Mutating a minibinder against a Shimia DUF3887 protein

The target is a DUF3887 domain-containing protein from Shimia, and the sequence used here may be just one domain of it.

Target sequence: MIKTLFKVSSLVVFAALAPMAATAQEETKIGPRETYNEAREEMDALIKQRRLGDAIRMFESLGQPDNKELAALDTKMRVLYKTDFTDVALIRSEIHKNGFRQEIIGYWNDEQYLYVYLLMHTVNNRPRLLNFRFDADFHALNMLF

The site combines a helical face, a stretch of strand and the neighboring loops. The binder is a 63-residue miniprotein.

Starting binder: MENKSAWEILDEAFEYVKEKGMPKEERREYLESVLEELKEEGKFPSDNSFEIYEQIVRVFLLN

Here is the predicted structure of the unmutated complex.
């Protein structure tokens, strides 16, 4: 019978320290972005974290709810959706004359869906958010086209 | 001062309809009446603010 010496196991320890040391998670700068594409990239990242209020703030808009209301929206979203969204897709996009654009974006995880509608108008190369809507029912947003 | 915010009132309404076991249509009617009352009381600083609350109610009812 052969007794196998164990290299103790000692080494196991070290791999586990593959670290979170690069945790300089980006600080999401709150405030309007200069281009539509930049604003959309930040919006998608924020909405996947259920941070809709912060996402709205990536756009220049008129009549936007104040920051306190937008922060409360983010709190509510975490109650209504139990986990972050893992996936995003552009579902519908229509580019119109004179700088108008409409889009529907879908966000989902294993259990739940969220849809977002955007009406944008670009004036002098500055995108302006005219309407931001969200719903769990795609049809309700698709009717805005 | 000690007035509840629109969000606090909506939270209480959500718990109330769940606690009572209301059917979905009854929940919708109740919550829509709560939103209208809040609007009449001037609890929303803008039309965009009110629209956010409406959308939260819709998501609550669908989830």
């Amino acid at each position: 019978m052969i007794k196998t010496l164990f290299k103790v196991s000692s080494l196991v320890v070290f791999a586990a320290l593959a670290p979170m040391a690069a945790t300089a998670q980006e600080e999401t700068k709150i405030g309007p972005r200069e281009t539509y594409n930049e604003a959309r990239e930040e919006m998608d990242a924020l909405i996947k974290q259920r941070r809709l209020g912060d996402a709205i703030r990536m756009f220049e808009s008129l009549g936007q709810p104040d920051n306190k209301e937008l922060a409360a929206l983010d709190t509510k979203m975490r109650v209504l959706y139990k986990t972050d969204f893992t996936d995003v897709a552009l579902i519908r996009s229509e580019i119109h004359k004179n700088g108008f654009r409409q889009e529907i974006i879908g966000y989902w995880n294993d259990e739940q869906y969220l849809y977002v509608y955007l009406l944008m108008h670009t004036v002098n190369n500055r995108p302006r958010l005219l309407n931001f809507r969200f719903d769990a029912d795609f049809h309700a947003l698709n009717m805005l086209f | 001062m000690e007035n509840k915010s629109a969000w606090e009132i909506l939270d209480e309404a959500f718990e109330y309809v769940k606690e009572k076991g209301m059917p979905k249509e009854e929940r919708r009617e109740y919550l829509e009446s709560v939103l209208e009352e809040l609007k009449e009381e001037g609890k929303f600083p803008s039309d965009n603010s009110f629209e956010i609350y409406e959308q939260i109610v819709r998501v609550f009812l669908l989830n």

Its third helix does most of the touching, meeting target L73 and L80 on the helical side and R133, F134 and D135 along the strand, while its first helix reaches target E69 and K76. The structures and binding outcomes here all come from computation, and none has been measured. Each trial is compared with the template, meaning the best design so far. Mutations always refer to the binder.

Trial 1 is R58→S + V59→A + F60→I, and the predicted outcome is a large loss. In the template, R58 forms salt bridges with target D135 and D137, V59 sits against target L80, Y81, F134 and D135, and F60 leans on L80. The variant has no reliable pose. Removing a charge and trimming hydrophobic surface together may be too much, but the blame can't be divided.

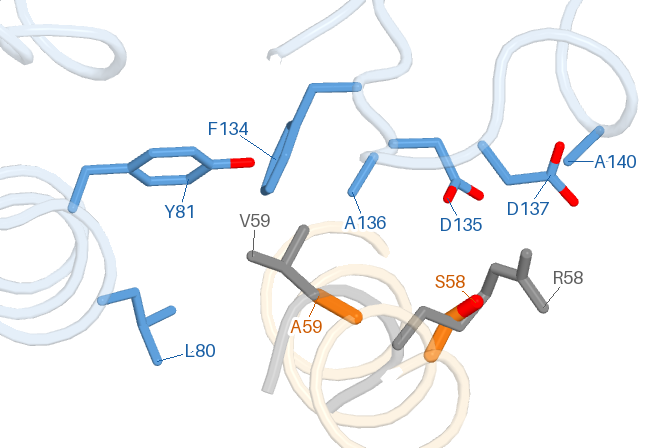
V59→A and R58→S laid onto the template's pose near target L80, F134 and D135, with old side chains gray, new ones orange and target residues blue. Throughout, dashed lines are the polar contacts of just the one model drawn; a bond that most other predictions lack is treated as absent in the text.

In trial 2, R58→E + N63→R sharply decreases predicted affinity. Again no convincing complex emerges. Glutamate puts a negative charge where arginine paired with the target's aspartates, so repulsion is plausible. The other mutation replaces the binder's last residue, which hydrogen-bonded to the backbone of target L80.

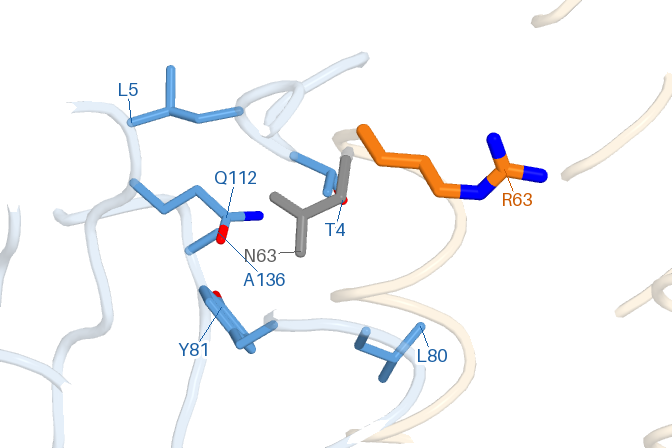
N63→R near target L80, Y81 and Q112.

Trial 3, I56→A, is predicted to hinder binding. The isoleucine, in the middle of the third helix, rests on target L73, L80 and F134. Alanine only grazes target K76, L80 and F134, and binder Q55 loses its hydrogen bond to target R133. Small gains at binder R58 and N63 don't compensate. A methyl group is probably too little to cover this hydrophobic patch.

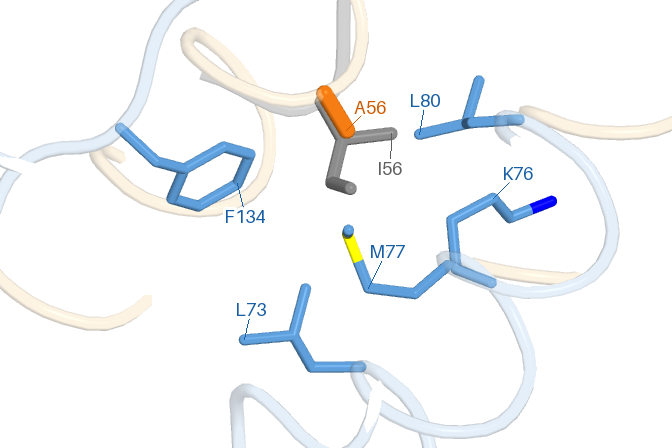
I56→A among target L73, L80 and F134.

For trial 4, Q55→L + R58→A + L62→F, binding is expected to fall steeply. Leucine still lies against target R133 and F134, but cannot make glutamine's hydrogen bonds to R133 and the F134 backbone. Alanine gives up the salt bridges, and binder N63 loses its backbone bond too. F62 keeps leucine's contacts with target A136 and D137, so the lost polar interactions are the likelier cause.

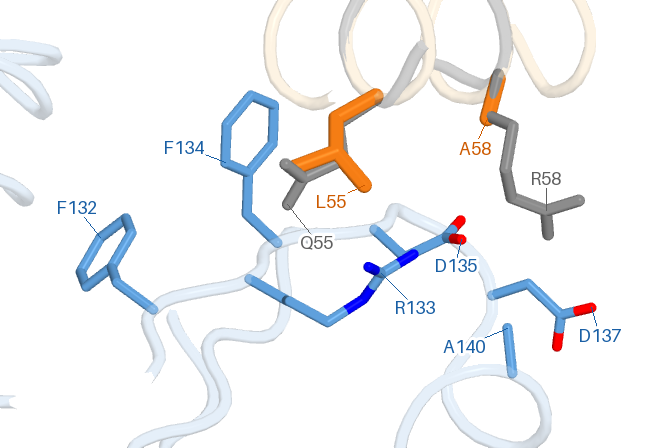
Q55→L and R58→A beside target R133, F134, D135 and D137.

With W7→Y in trial 5, the modelled association is on par with the template. This first-helix tryptophan hydrogen-bonds to target E69 and touches A72, L73 and K76. Tyrosine keeps only A72, and binder I56 slips off target L80. The contacts would suggest a penalty, so they don't explain the tie. The template keeps W7.

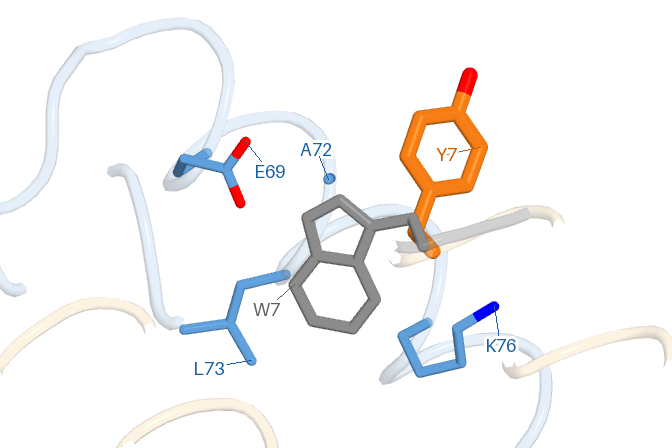
W7→Y facing target E69, A72, L73 and K76.

Under N63→A, trial 6, predicted affinity moves downward. The hydrogen bond to the backbone of target L80 disappears and alanine finds no lasting contact, although binder R58 settles closer against target D135. In this template, the asparagine seems to help fasten the end of the chain.

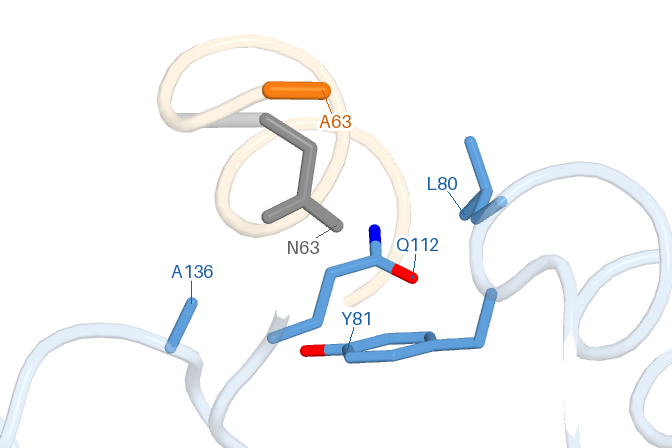
N63→A near target L80 and Y81.

Trial 7 combines W7→F + Q55→W + V59→M, and the computed result is a heavy loss. No dependable pose remains to inspect. Phenylalanine cannot donate W7's hydrogen bond to target E69, and the other mutations put larger side chains against the target strand around F134. Crowding there is a reasonable guess.

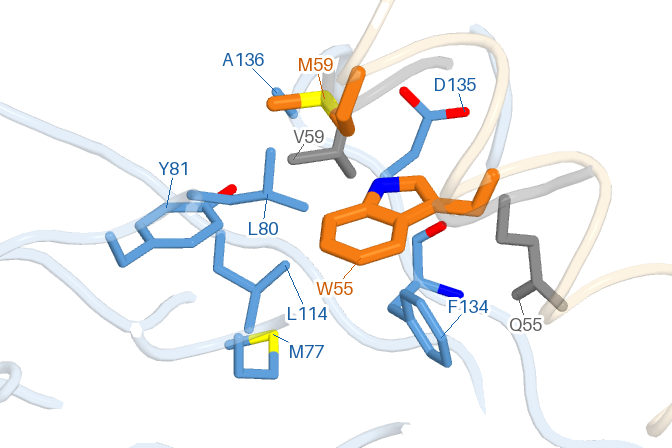
Q55→W and V59→M near target L80, Y81, F134 and D135.

In trial 8, W7→Y + N48→M + L62→S decreases predicted affinity. Y7 touches target A72 and K76 without bonding to E69, and binder I56 again loses target L80. M48, early in the third helix, keeps asparagine's contact with target P65 but drops its bond to the G63 backbone. S62 merely brushes target A136, where leucine covered A136 and D137. Since W7→Y was neutral alone, suspicion falls on the other two or on the combination.

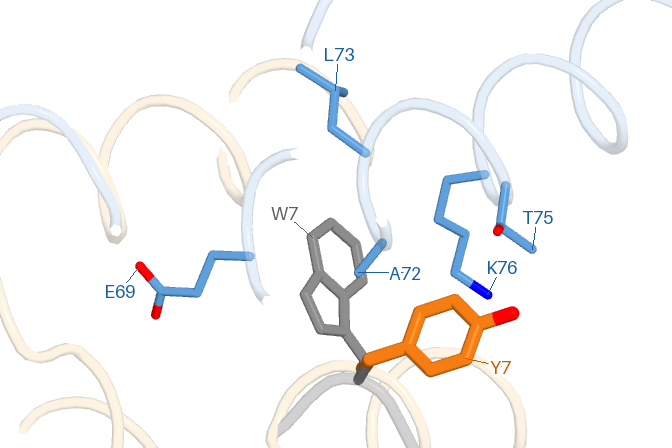
W7→Y near target E69, A72 and K76.

Trial 9, S46→L + V59→F, is predicted to hinder binding badly, and the binder cannot be placed with confidence. S46 is a loop residue that only skims target G63, whereas V59 is nestled among target L80, Y81, F134 and D135. A phenyl ring may not fit the valine's space, though the loop mutation could also contribute.

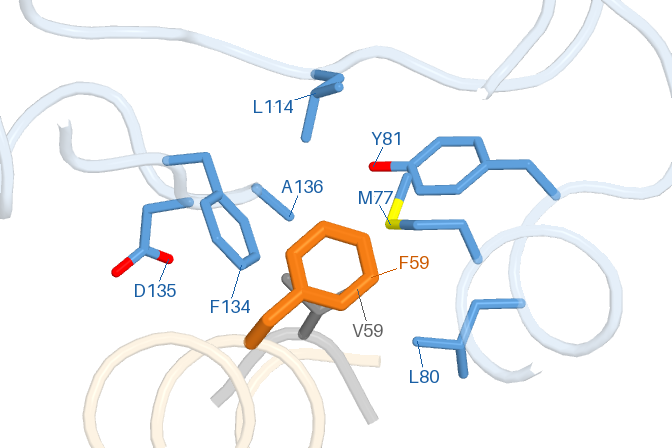
V59→F among target L80, Y81, F134 and D135.

For trial 10, E51→Q + Y53→W + L62→F, binding is expected to rise. E51 hardly reached target N131, but Q51 hydrogen-bonds to the backbone of target F132 and lies along R133. Unlike glutamate, its amide can donate a hydrogen bond. W53 keeps tyrosine's bond to target E69 and spreads its larger ring over E69, A72, L73 and K76. F62 covers target A136 and D137 as leucine did.

Nearby, binder W7 trades target K76 for closer contact with E69, binder F14 picks up K76, and binder I52 reaches target F134. Binder N48 leaves target P65, and the N63 backbone bond goes too, so that bond is evidently dispensable here. Positions 51 and 53 look like the source of the gain, but neither is isolated. All three mutations enter the template.

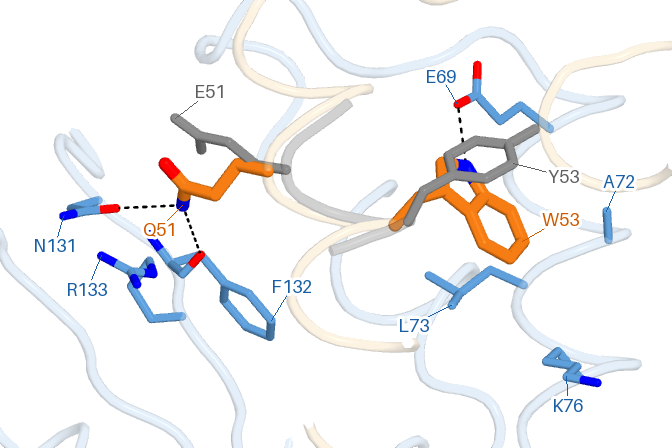
Y53→W and E51→Q near target E69, L73, K76, F132 and R133.

With D11→K + I52→L + Q55→L in trial 11, the modelled association is strongly disfavored, and no trustworthy pose is found. D11 formed a salt bridge with target K76, so lysine there could repel it. Leucine at 55 again removes the hydrogen bonds to the strand, and leucine at 52 reshapes a side chain that touched target I56, P65, L73 and F134. Any of these might matter.

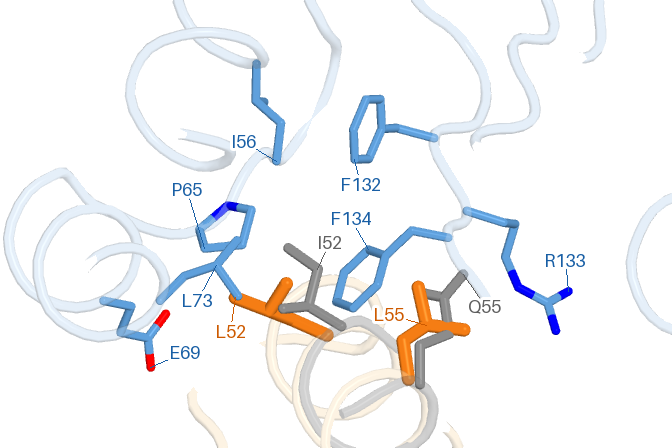
I52→L and Q55→L near target P65, L73, R133 and F134.

Under Q55→S + I56→V, trial 12, predicted affinity moves upward. Serine lets go of target R133 but keeps the hydrogen bond to the F134 backbone and still rests against that residue. Valine holds target K76 and F134 while giving up L73 and L80, and binder I52 loses F134. The thinner contacts don't account for the gain. Perhaps smaller side chains let the helix seat more comfortably, with valine retaining hydrophobic bulk that alanine lacked. Both mutations carry forward.

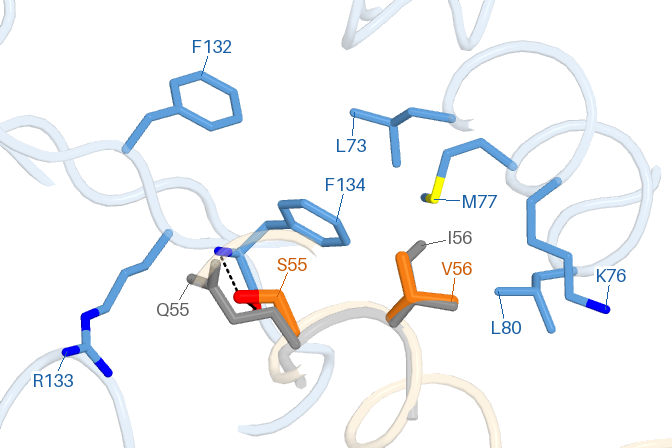
I56→V and Q55→S near target K76, L80, R133 and F134.

Trial 13 is Q51→F + S55→V + V59→I, and the predicted outcome is a large loss. F51 still lies on target R133 but cannot make the hydrogen bond that Q51 has with N131 in this template. V55 touches target F134 and D135 without serine's backbone bond, and I59 keeps target L80, Y81 and F134 but loses D135. Contacts also shift at binder W7, S46, N48 and I52. As in trial 4, greasy contact appears to be a poor substitute for hydrogen bonds to this strand.

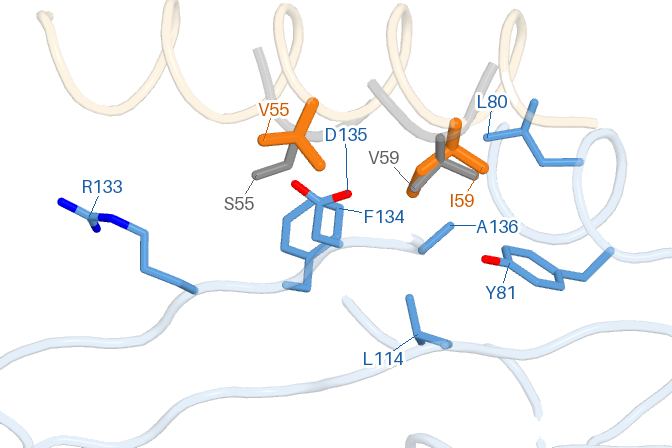
V59→I and S55→V near target L80, Y81, F134 and D135.

In trial 14, F14→Y + R58→Y decreases predicted affinity. Y14 rests on target K76 just as phenylalanine did, while Y58 makes no stable contact in place of arginine's salt bridge with target D135. Binder S46 gains contact with target G63 and binder W7 loses target K68. The missing charge pair is the likeliest explanation.

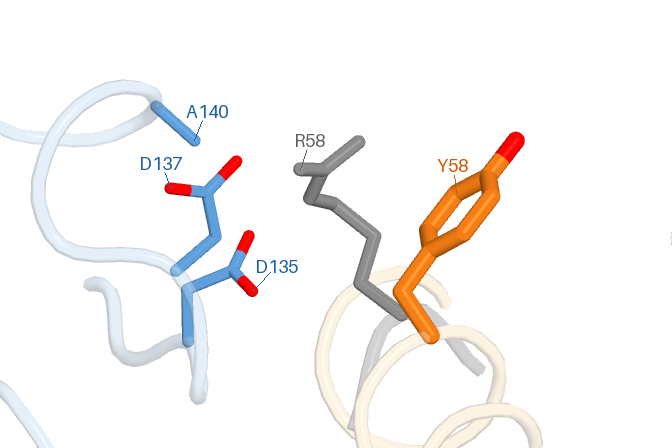
R58→Y near target D135, D137 and A140.

Trial 15, D47→E, is predicted to be binding-neutral. Neither side chain at this third-helix position steadily touches the target, and the charge is unchanged, so a tie makes sense. Binder I52 loses contact with target I56 at no apparent cost. D47 stays.

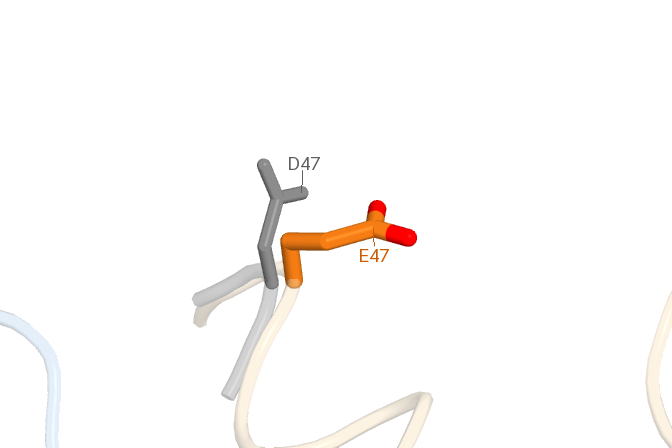
D47→E, with no target residue close enough to draw.

For trial 16, I52→L + R58→E + F62→L, binding is expected to fall. L52 keeps target P65 and L73 but loses target I56, and binder L62 covers the same A136 and D137 as phenylalanine. E58 still touches target D135, now setting acid against acid. That repulsion is the most obvious suspect.

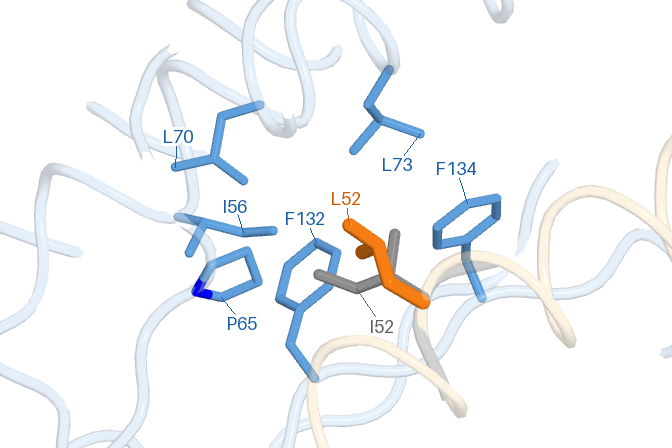
I52→L near target I56, P65 and L73.

With N48→M in trial 17, the modelled association is favored over the template. Asparagine was hydrogen-bonding to the backbone of target L62. Methionine gives that up and stretches across target S61, P65 and L129, where a flexible nonpolar chain can plausibly bury more surface. Binder S46 closes on target G63, and binder Q51 swaps its hydrogen bond to target N131 for one to the F132 backbone while staying against N131. The mutation is kept. It also appeared in trial 8, where its companions or the earlier template may have masked its benefit.

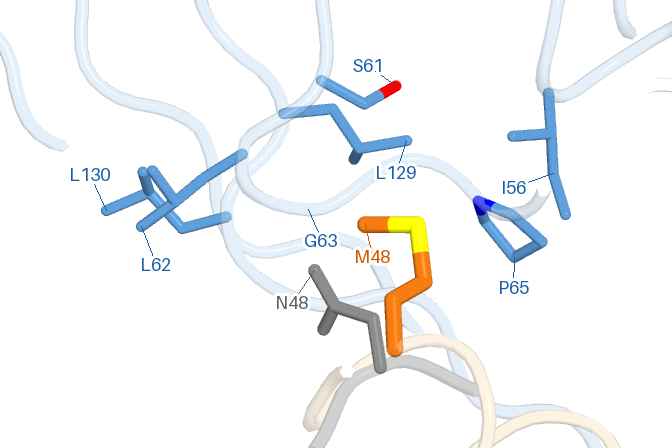
N48→M near target S61, P65 and L129.

That makes the best design the starting binder plus N48→M + E51→Q + Y53→W + Q55→S + I56→V + L62→F, which is predicted to bind far better than the start, in a confidently modelled pose.

Final binder: MENKSAWEILDEAFEYVKEKGMPKEERREYLESVLEELKEEGKFPSDMSFQIWESVVRVFLFN

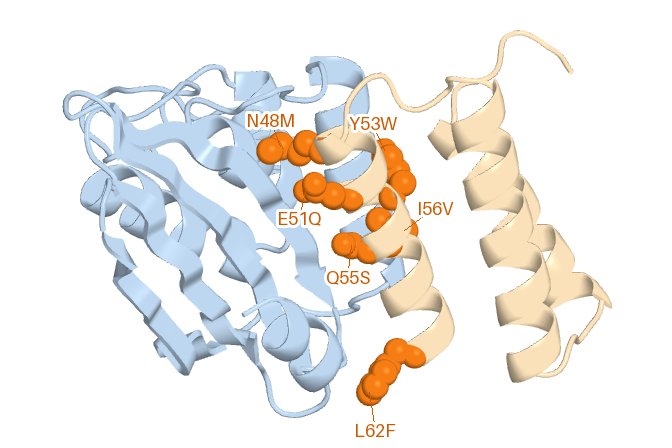
The final complex, with the target pale blue, the binder pale orange and side chains that differ from the start as orange spheres.

For this target, the predictions favor a third helix that combines well-sized hydrophobic side chains with polar links to the strand. On the hydrophobic side, that means methionine at binder position 48 over target P65 and L129, tryptophan at 53 across E69 to K76, and valine at 56 and 59 beside F134, with binder I52 and F60 covering target L73 and L80. Along the strand, they favor glutamine at 51 and serine at 55 bonding to the backbone of target F132 and F134, and arginine at 58 paired with D135. The design also retains salt bridges from binder D11 to target K76 and from binder E54 to target R133. Binder position 7 tolerates tyrosine, 47 accepts either acid, and leucine or phenylalanine at 62 reaches target A136 and D137.

The predictions disfavor alanine at 56, and every variant that put a nonpolar residue at 55, replaced R58 or changed V59 fared worse. Those last three warnings, like the preferences at 51, 53, 55 and for valine at 56, come from combined mutations, so they are less certain than the gain from methionine at 48.